# A nanobody against an OmpR/PhoB-type domain

A phenylalanine on a β-strand is the only aromatic residue in the site studied here, among aliphatic side chains and several acidic ones. The target is an OmpR/PhoB-type domain-containing protein from Erysipelotrichaceae, and the binder is a nanobody. All structures and binding changes here come from computation, not from experiment.

Target sequence: MNQNLENAIVLQDGLFYDPDLEEIVFNEKKLPLTFSQQKVVRTLLDQKGAVVNRKALMQELWQTDTYISEGSLTTCVSRLRSRLKNLGMPDPIRTKKGIGYYIP

Starting nanobody: QVQLQESGGGLVQAGGSLRLSCAASGTISNILRTGWYRQAPGKERELVASILFNGRIDYADSVKGRFTISRDNAKNTVYLQMNSLKPEDTAVYYCAVTLVSQRTRNERTTYWGQGTQVTVSS

Predicted complex (target, then binder):
Amino acid sequence: MNQNLENAIVLQDGLFYDPDLEEIVFNEKKLPLTFSQQKVVRTLLDQKGAVVNRKALMQELWQTDTYISEGSLTTCVSRLRSRLKNLGMPDPIRTKKGIGYYIP
Amino acid sequence: QVQLQESGGGLVQAGGSLRLSCAASGTISNILRTGWYRQAPGKERELVASILFNGRIDYADSVKGRFTISRDNAKNTVYLQMNSLKPEDTAVYYCAVTLVSQRTRNERTTYWGQGTQVTVSS
């Protein structure tokens, strides 16, 4: 696979997202994203700085072959946050309680 | 702003070695790439070696096995160890750092040093 690192995006200070490999990178540590996590991260980055409501996020995930429920979005974000924490990476995703998520 | 200062250049006989250093000062965060480039008279500037944000290191084919890039993040310094030097390695060597700014929608800015001359005599 061609690794074009010119497309890397800063999520927050020191934390990169590599859209070509679908990985989050911090201090050269790499976290490969699952397909659902890729969709969430890309959707939040497309609207960086703005809250993306839960319905909009679920609609983006719905375009996959994966069966999607409301609990699946919460689980997806929660698992991503746990993976980040376990690797000592900062969490770039903020929650707007009752509304949705965003990357500032 | 980032300022880069190269050192370690000079005149050396073929087969010899030099070690280049590039010290970075200023506000340094979100480094996408750090590397060494060179430009010989009448030629375009070319990549010699680079270290990417994910730790990947790339070398020009002409220097593989002879040159080694490394960095010391505590000192904000990148090095180029050049062994088995050849006359065709003669060039001005430039240090470059590419940063990504979160506040400018991930705009990329490349800062360059002033260059250091490496001359390899036969």

Residues are numbered sequentially along each chain, not by an antibody scheme. Mutations are always in the nanobody. Each candidate is made from, and compared with, the template: the best design so far.

## N54F, R56K and N106D

Q: In CDR2, Asn54 grazes target Leu5, Val25, Glu28 and Lys30, while Arg56 has no steady partner. CDR3's Asn106 touches target Ile9 and hydrogen-bonds to the Val10 backbone. What do N54F, R56K and N106D do together?

A: The predicted effect is strongly negative. The candidate has no reliable docked position, so no contacts tell us which mutation is responsible.

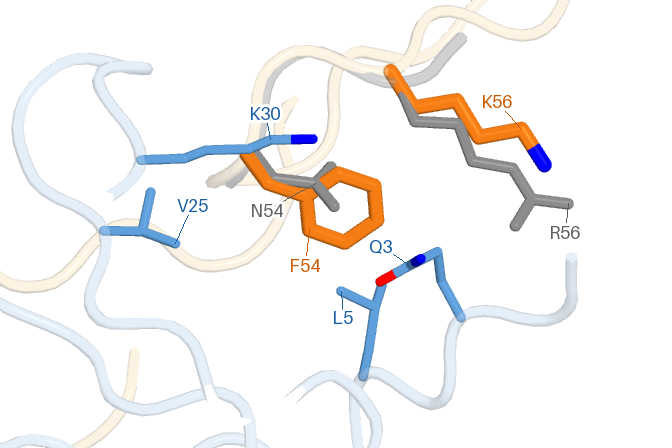
N54F and R56K near target Gln3, Leu5, Val25 and Lys30, with old side chains gray, new ones orange and target residues blue. The close-ups each come from a single predicted structure, whose polar contacts are dashed; some don't hold up in repeat predictions, and the text doesn't count them.

## L52M and R108M

Q: Leu52 in CDR2 rests on the target's helical Leu5, and Arg108 in CDR3 hydrogen-bonds to the backbone of target Glu6 and Ala8. How does L52M with R108M fare?

A: Predicted binding is weaker. Met52 keeps the Leu5 contact, but Met108 merely leans on Glu6. Its side chain cannot donate hydrogen bonds, a plausible cause, though the mutations are not separated.

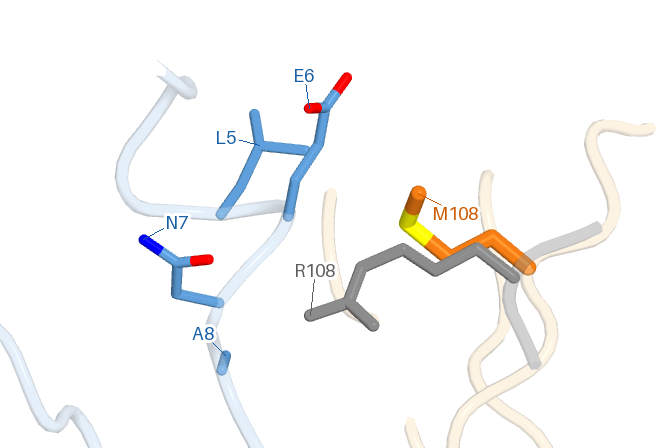
R108M beside target Leu5, Glu6, Asn7 and Ala8.

## N30V and L32T

Q: In CDR1, Asn30 touches target Val10 and hydrogen-bonds to the Gly14 backbone; Leu32 brushes target Leu5, Ala8 and Phe16. What follows from N30V and L32T?

A: The candidate is predicted to bind far worse, and its placement is uncertain. Valine cannot reproduce the amide's hydrogen bond, but Thr32 may also contribute.

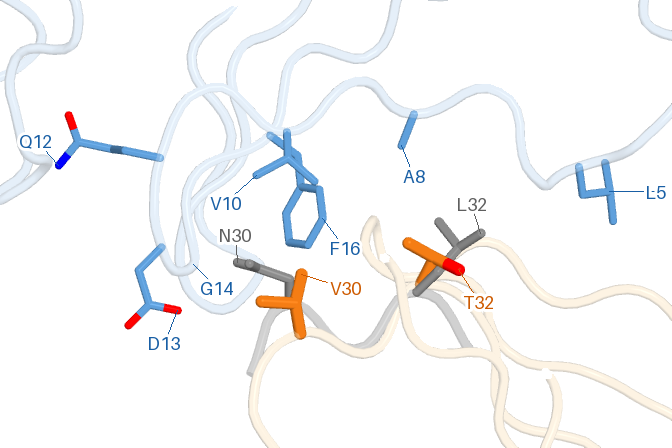
N30V and L32T with target residues including Val10, Gly14 and Phe16.

## Q102L

Q: CDR3's Gln102 lies against target Val10 and Gln12 and hydrogen-bonds to the Leu11 backbone. Does Q102L change anything?

A: Predicted binding is essentially unchanged, and the template stays. Leucine keeps the Val10 and Gln12 contacts without the hydrogen bond, suggesting that the bond adds little or that nonpolar contact compensates.

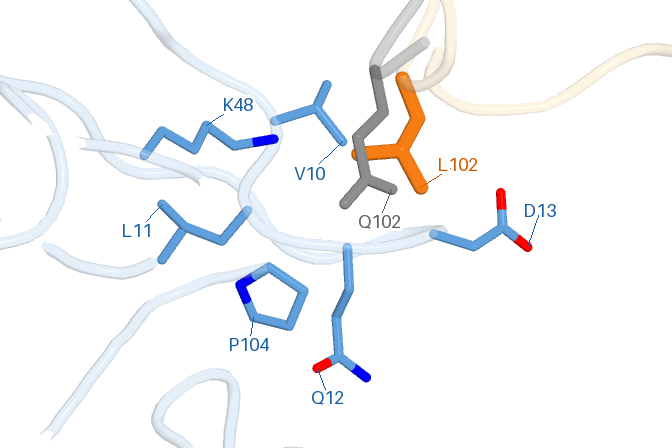
Q102L with target residues including Val10, Leu11 and Gln12.

## L52F and F53G

Q: Leu52 meets target Leu5, while its neighbor Phe53 covers target Leu5, Ala8, Phe16, Asp18 and Val25. What happens with L52F and F53G?

A: Predicted binding is greatly reduced, with no dependable arrangement of the complex. Glycine leaves a largely hydrophobic patch uncovered, and a ring at 52 probably cannot stand in.

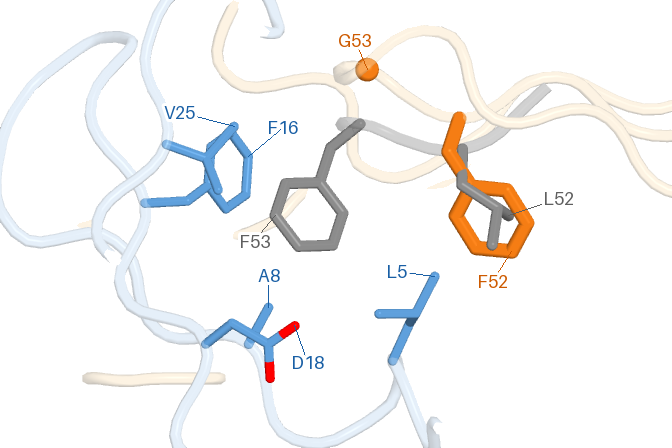
F53G and L52F laid onto the earlier design's pose, with target Leu5, Ala8, Phe16, Asp18 and Val25.

## L32P, F53Y and N54Y

Q: Phe53 covers the patch around target Phe16, while Leu32 and Asn54 only skim its edges. What is the effect of L32P, F53Y and N54Y?

A: It is predicted to be strongly negative, and the nanobody finds no convincing position. Proline might distort CDR1, or the tyrosines might crowd the interface; none can be judged individually.

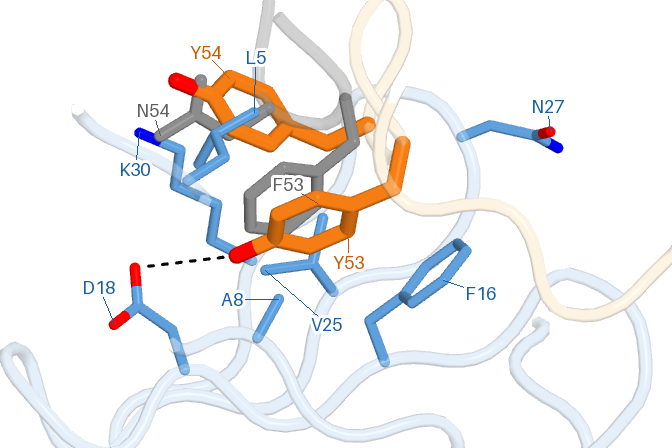
F53Y and N54Y with target residues including Phe16, Asp18, Val25 and Lys30.

## S29L and L52P

Q: CDR1's Ser29 grazes Asp13 in a target loop, and Leu52 contacts target Leu5. How does S29L with L52P compare?

A: Predicted binding is much weaker, and the docking is unreliable. Proline may disturb the backbone leading into Phe53, while leucine offers an aspartate no polar partner.

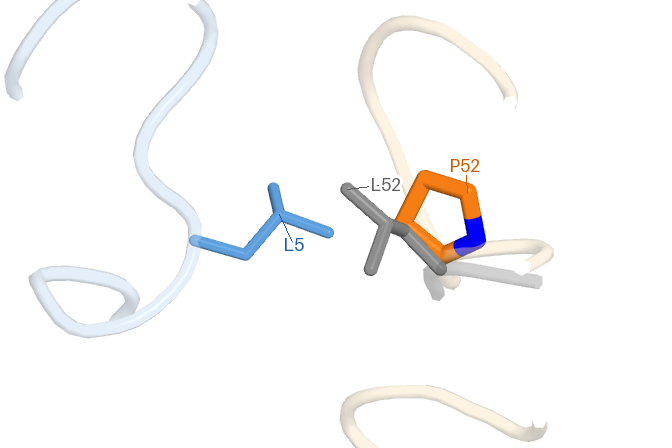
L52P beside target Leu5.

## N30L

Q: Asn30 sits against target Val10 and bonds to the Gly14 backbone. What does N30L do alone?

A: This candidate is predicted to bind far worse, without a trustworthy pose. Leucine is similar in size but nonpolar, which points to the amide's hydrogen bond as important.

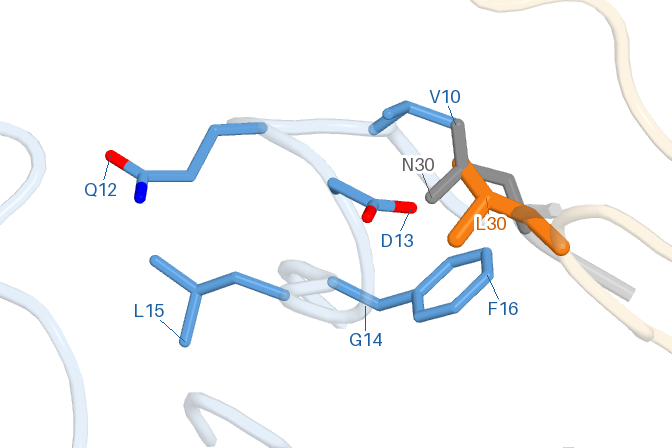
N30L with target residues including Val10, Gly14 and Phe16.

## N30K

Q: N30K puts a long, charged side chain where Asn30 meets target Val10 and Gly14. What results?

A: Predicted binding is sharply reduced, and no pose is well supported. Lysine can donate hydrogen bonds, so donation alone seems insufficient. With valine and leucine, it suggests that this spot needs asparagine's short, polar shape.

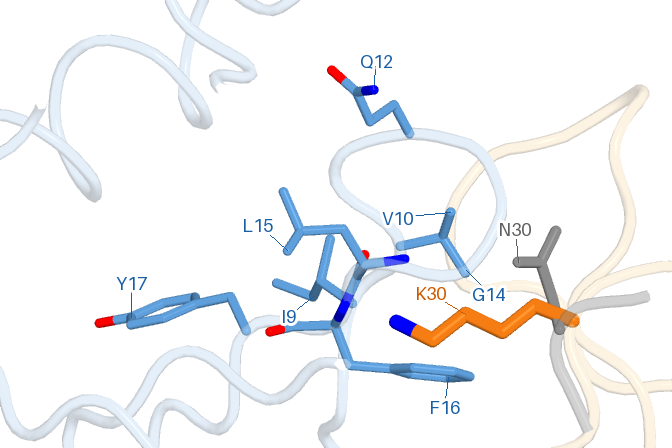
N30K laid onto the earlier design's pose, with target residues including Val10, Gly14 and Phe16.

## N106L

Q: Asn106 touches Ile9 on a target strand and hydrogen-bonds to the Val10 backbone. What does N106L do?

A: Predicted binding is improved, and this candidate becomes the template. Leu106 keeps the Ile9 contact without the hydrogen bond. Nanobody Arg105 now also meets Ile9, and Val100 reaches target Phe16. Gln102 leaves target Val10 and trades its backbone bond from Leu11 to Asp13. The gain may come from this resettling of CDR3 as much as from leucine itself.

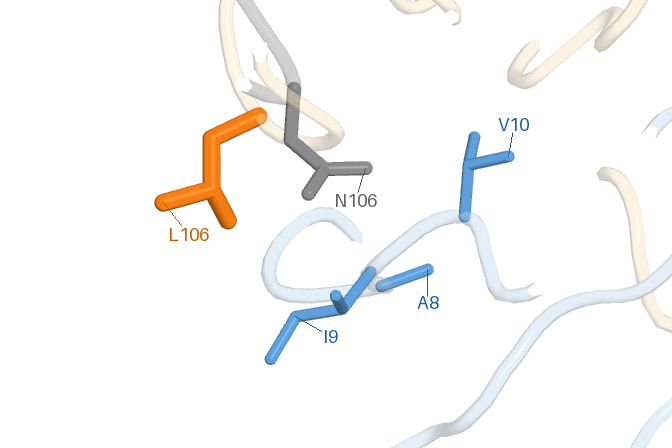
N106L beside target Ala8, Ile9 and Val10.

## L52I, G55Y and L106I

Q: Leu52 contacts target Leu5, CDR2's Gly55 grazes target Glu28, and Leu106 rests on target Ile9. How do L52I, G55Y and L106I fare?

A: The predicted effect is strongly negative. Ile52 keeps Leu5, and Tyr55 spreads over target Val25, Asn27, Glu28 and Lys30, but Ile106 hardly reaches Ile9. Framework Arg71 loses its salt bridge to Glu28, Phe53 leaves target Asp18, and Gln102 loses its bond to target Asp13, although Asn30's backbone gains one. The new ring may displace better interactions than it supplies.

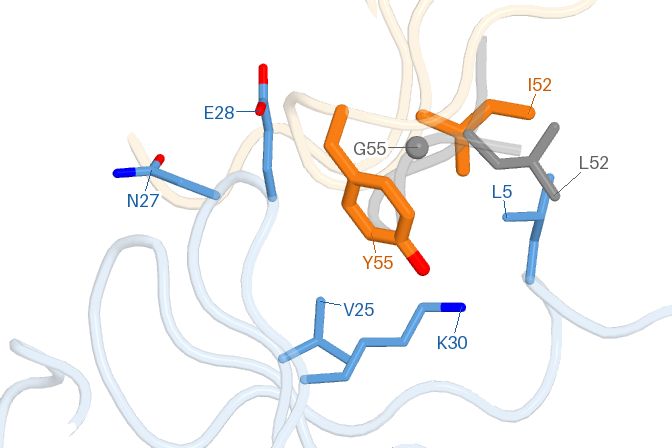
G55Y and L52I with target Leu5, Val25, Asn27, Glu28 and Lys30.

## R105P

Q: Arg105 lies against target Ile9, Val10 and Leu45, pairs backbone to backbone with Val10, and hydrogen-bonds to the main chain of Val10, Leu11, Ile103 and Pro104. What does R105P do?

A: The candidate is predicted to bind worse. Pro105 only skims target Ala8, Ile9 and Val10. Proline has neither a backbone NH nor a long donor side chain, which likely explains the lost network.

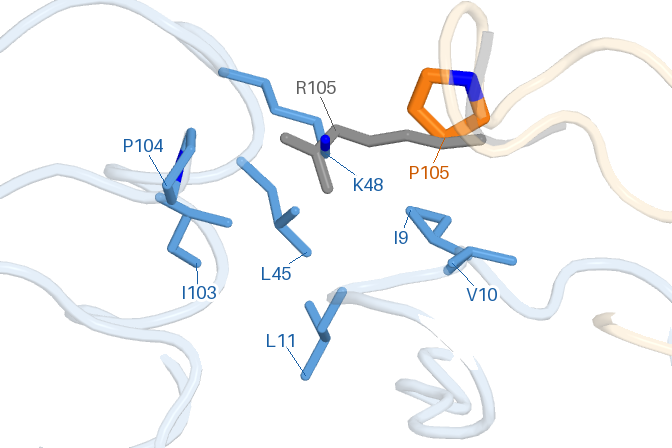
R105P with target residues including Val10, Leu45, Ile103 and Pro104.

## F53Y, R105Q and R108Y

Q: Phe53 now covers target Ala8, Phe16, Asp18 and Val25. Arg105 holds its backbone network, and Arg108 bonds to the main chain of target Glu6 and Ala8. What comes of F53Y, R105Q and R108Y?

A: Predicted binding is far weaker. Tyr53 loses Asp18, Gln105 retains only Ile9 and Val10, and Tyr108 bonds only to Glu6. Val100 and Gln102 also release target Phe16 and Asp13. Removing both arginines probably loosens CDR3, though no mutation is isolated.

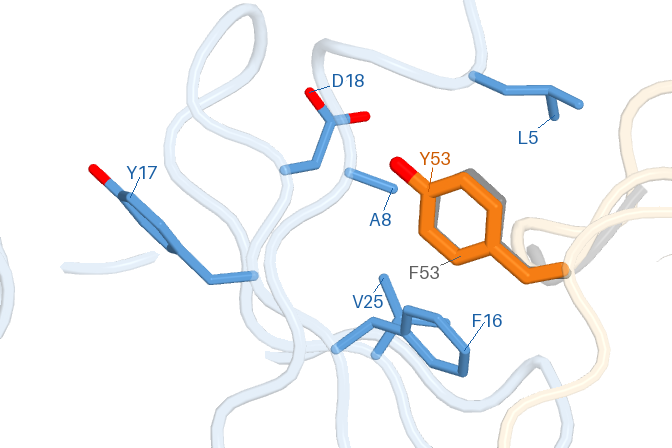
F53Y with target residues including Ala8, Phe16, Asp18 and Val25.

## S29N, F53Y and L106R

Q: Ser29 grazes target Asp13, Phe53 covers the patch around target Phe16, and Leu106 touches target Ile9. What do S29N, F53Y and L106R do?

A: Predicted binding is stronger, making this the new template. Asn29 sits more fully against Asp13. Tyr53 retains target Ala8, Phe16 and Val25 and hydrogen-bonds to Asp18. Arg106 keeps Ile9, presumably through its aliphatic stem. Credit cannot be divided, but tyrosine at 53 is evidently tolerable, despite the earlier candidates containing it.

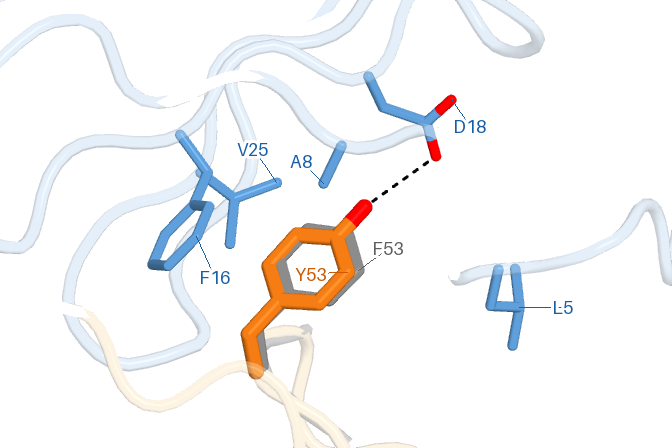
F53Y with target Leu5, Ala8, Phe16, Asp18 and Val25.

## L52Y

Q: Leu52 touches target Leu5, next to Glu6 on the same helix. What does L52Y do alone?

A: Predicted binding stays about level, so the template is retained. Tyr52 keeps Leu5 and hydrogen-bonds to Glu6, while Asn54 settles against target Leu5 and Val25. The added contacts bring no clear benefit, perhaps because the polar groups must shed water to pair.

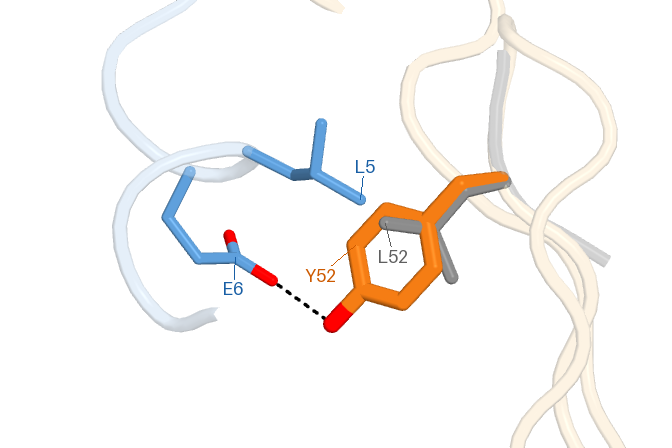
L52Y beside target Leu5 and Glu6.

## L52Y and R108K

Q: Leu52 contacts target Leu5, and Arg108 bonds to the backbone of target Glu6 and Ala8. How does L52Y fare with R108K?

A: The predicted effect is positive, and both mutations enter the template. Tyr52 again meets Leu5 and bonds to Glu6, and Asn54 gains Leu5. Lys108 keeps only the Glu6 backbone bond, and Tyr53 loses its bond to target Asp18. Since L52Y alone is neutral, lysine appears to make the difference, at least alongside Tyr52. The contacts do not show why.

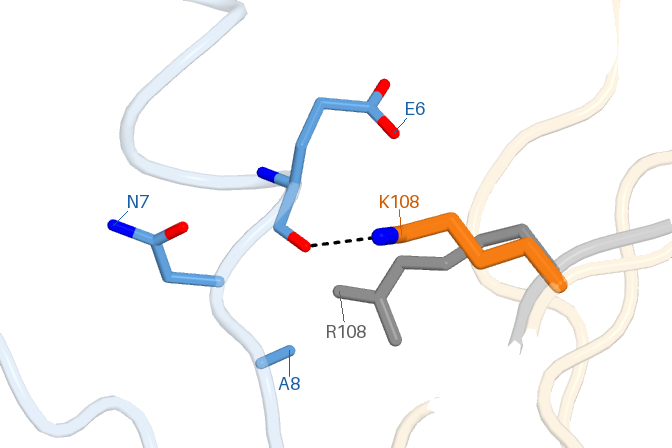
R108K beside target Glu6, Asn7 and Ala8.

## I31P

Q: CDR1's Ile31 makes only glancing contact with target Phe16. What is the effect of I31P?

A: Predicted binding is reduced. Pro31 grazes Phe16 too, so contacts do not explain the loss. Proline may strain the loop that positions Asn30.

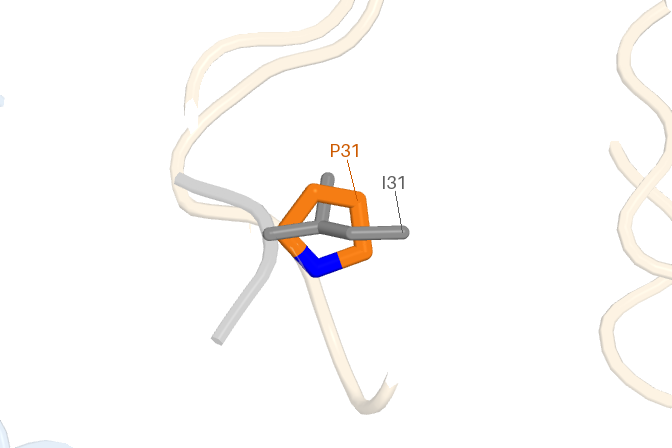
I31P, with no target residue close enough to be drawn.

## Y53F and K108E

Q: Tyr53 covers target Leu5, Ala8, Phe16 and Val25, and Lys108 bonds to the backbone of target Glu6. What do Y53F and K108E do?

A: This candidate is predicted to bind worse. Phe53 covers much the same patch, trading Leu5 for Asp18, but Glu108 scarcely reaches Glu6. That target residue also loses its contact with Leu32, salt bridge with Arg33 and hydrogen bond with Tyr52, while Arg56 gains a bond to target Asn4. Repulsion between the glutamates is a likely cause, although Y53F may contribute.

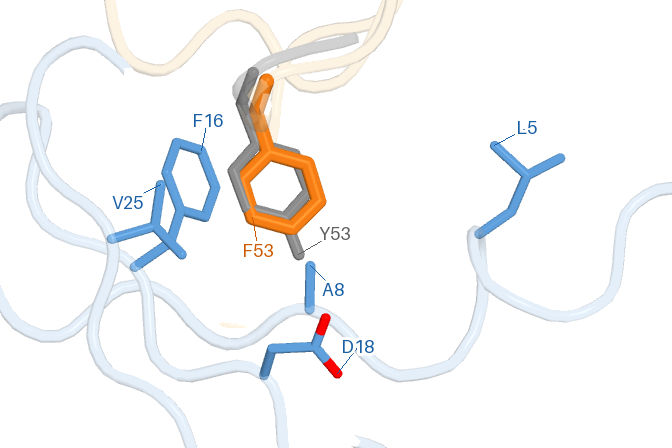
Y53F with target Leu5, Ala8, Phe16, Asp18 and Val25.

## The final design and what the target favors

The best design carries S29N, L52Y, F53Y, N106R and R108K. It is predicted to bind far better than the starting nanobody, with a confidently modelled interface.

Final nanobody: QVQLQESGGGLVQAGGSLRLSCAASGTINNILRTGWYRQAPGKERELVASIYYNGRIDYADSVKGRFTISRDNAKNTVYLQMNSLKPEDTAVYYCAVTLVSQRTRREKTTYWGQGTQVTVSS

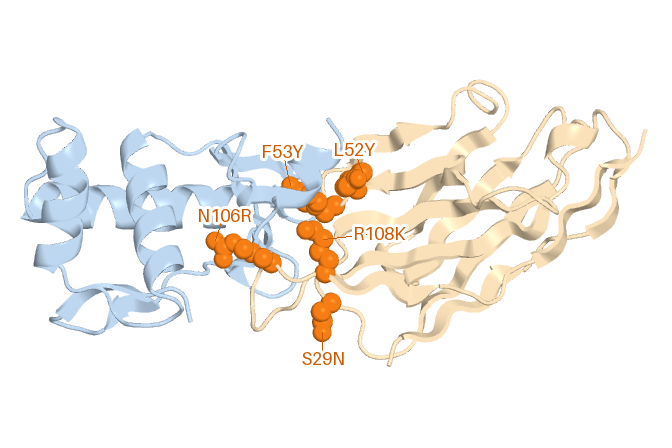
The whole final complex, with the target pale blue, the binder pale orange and side chains that differ from the start as orange spheres.

The predictions favor an aromatic ring at nanobody position 53, over target Leu5, Ala8, Phe16 and Val25. They favor Asn30, which bonds to the target's Gly14 backbone, and Arg105, which binds the strand at Val10 and reaches the backbone of Ile103 and Pro104. At 106, leucine or arginine suits target Ile9, while 102 accepts either glutamine or leucine in the starting design.

Around target Glu6, they favor donors and positive charge: Tyr52 together with Lys108, supported by Arg33. The final model also keeps Arg71 paired with target Glu28, and Asn29 against target Asp13.

They disfavor valine, leucine or lysine at 30 and proline at 31 or 105. On weaker evidence from combined mutations, they also argue against glycine at 53, proline at 32 or 52, large rings at 54 or 55, and losing the positive charge at 108.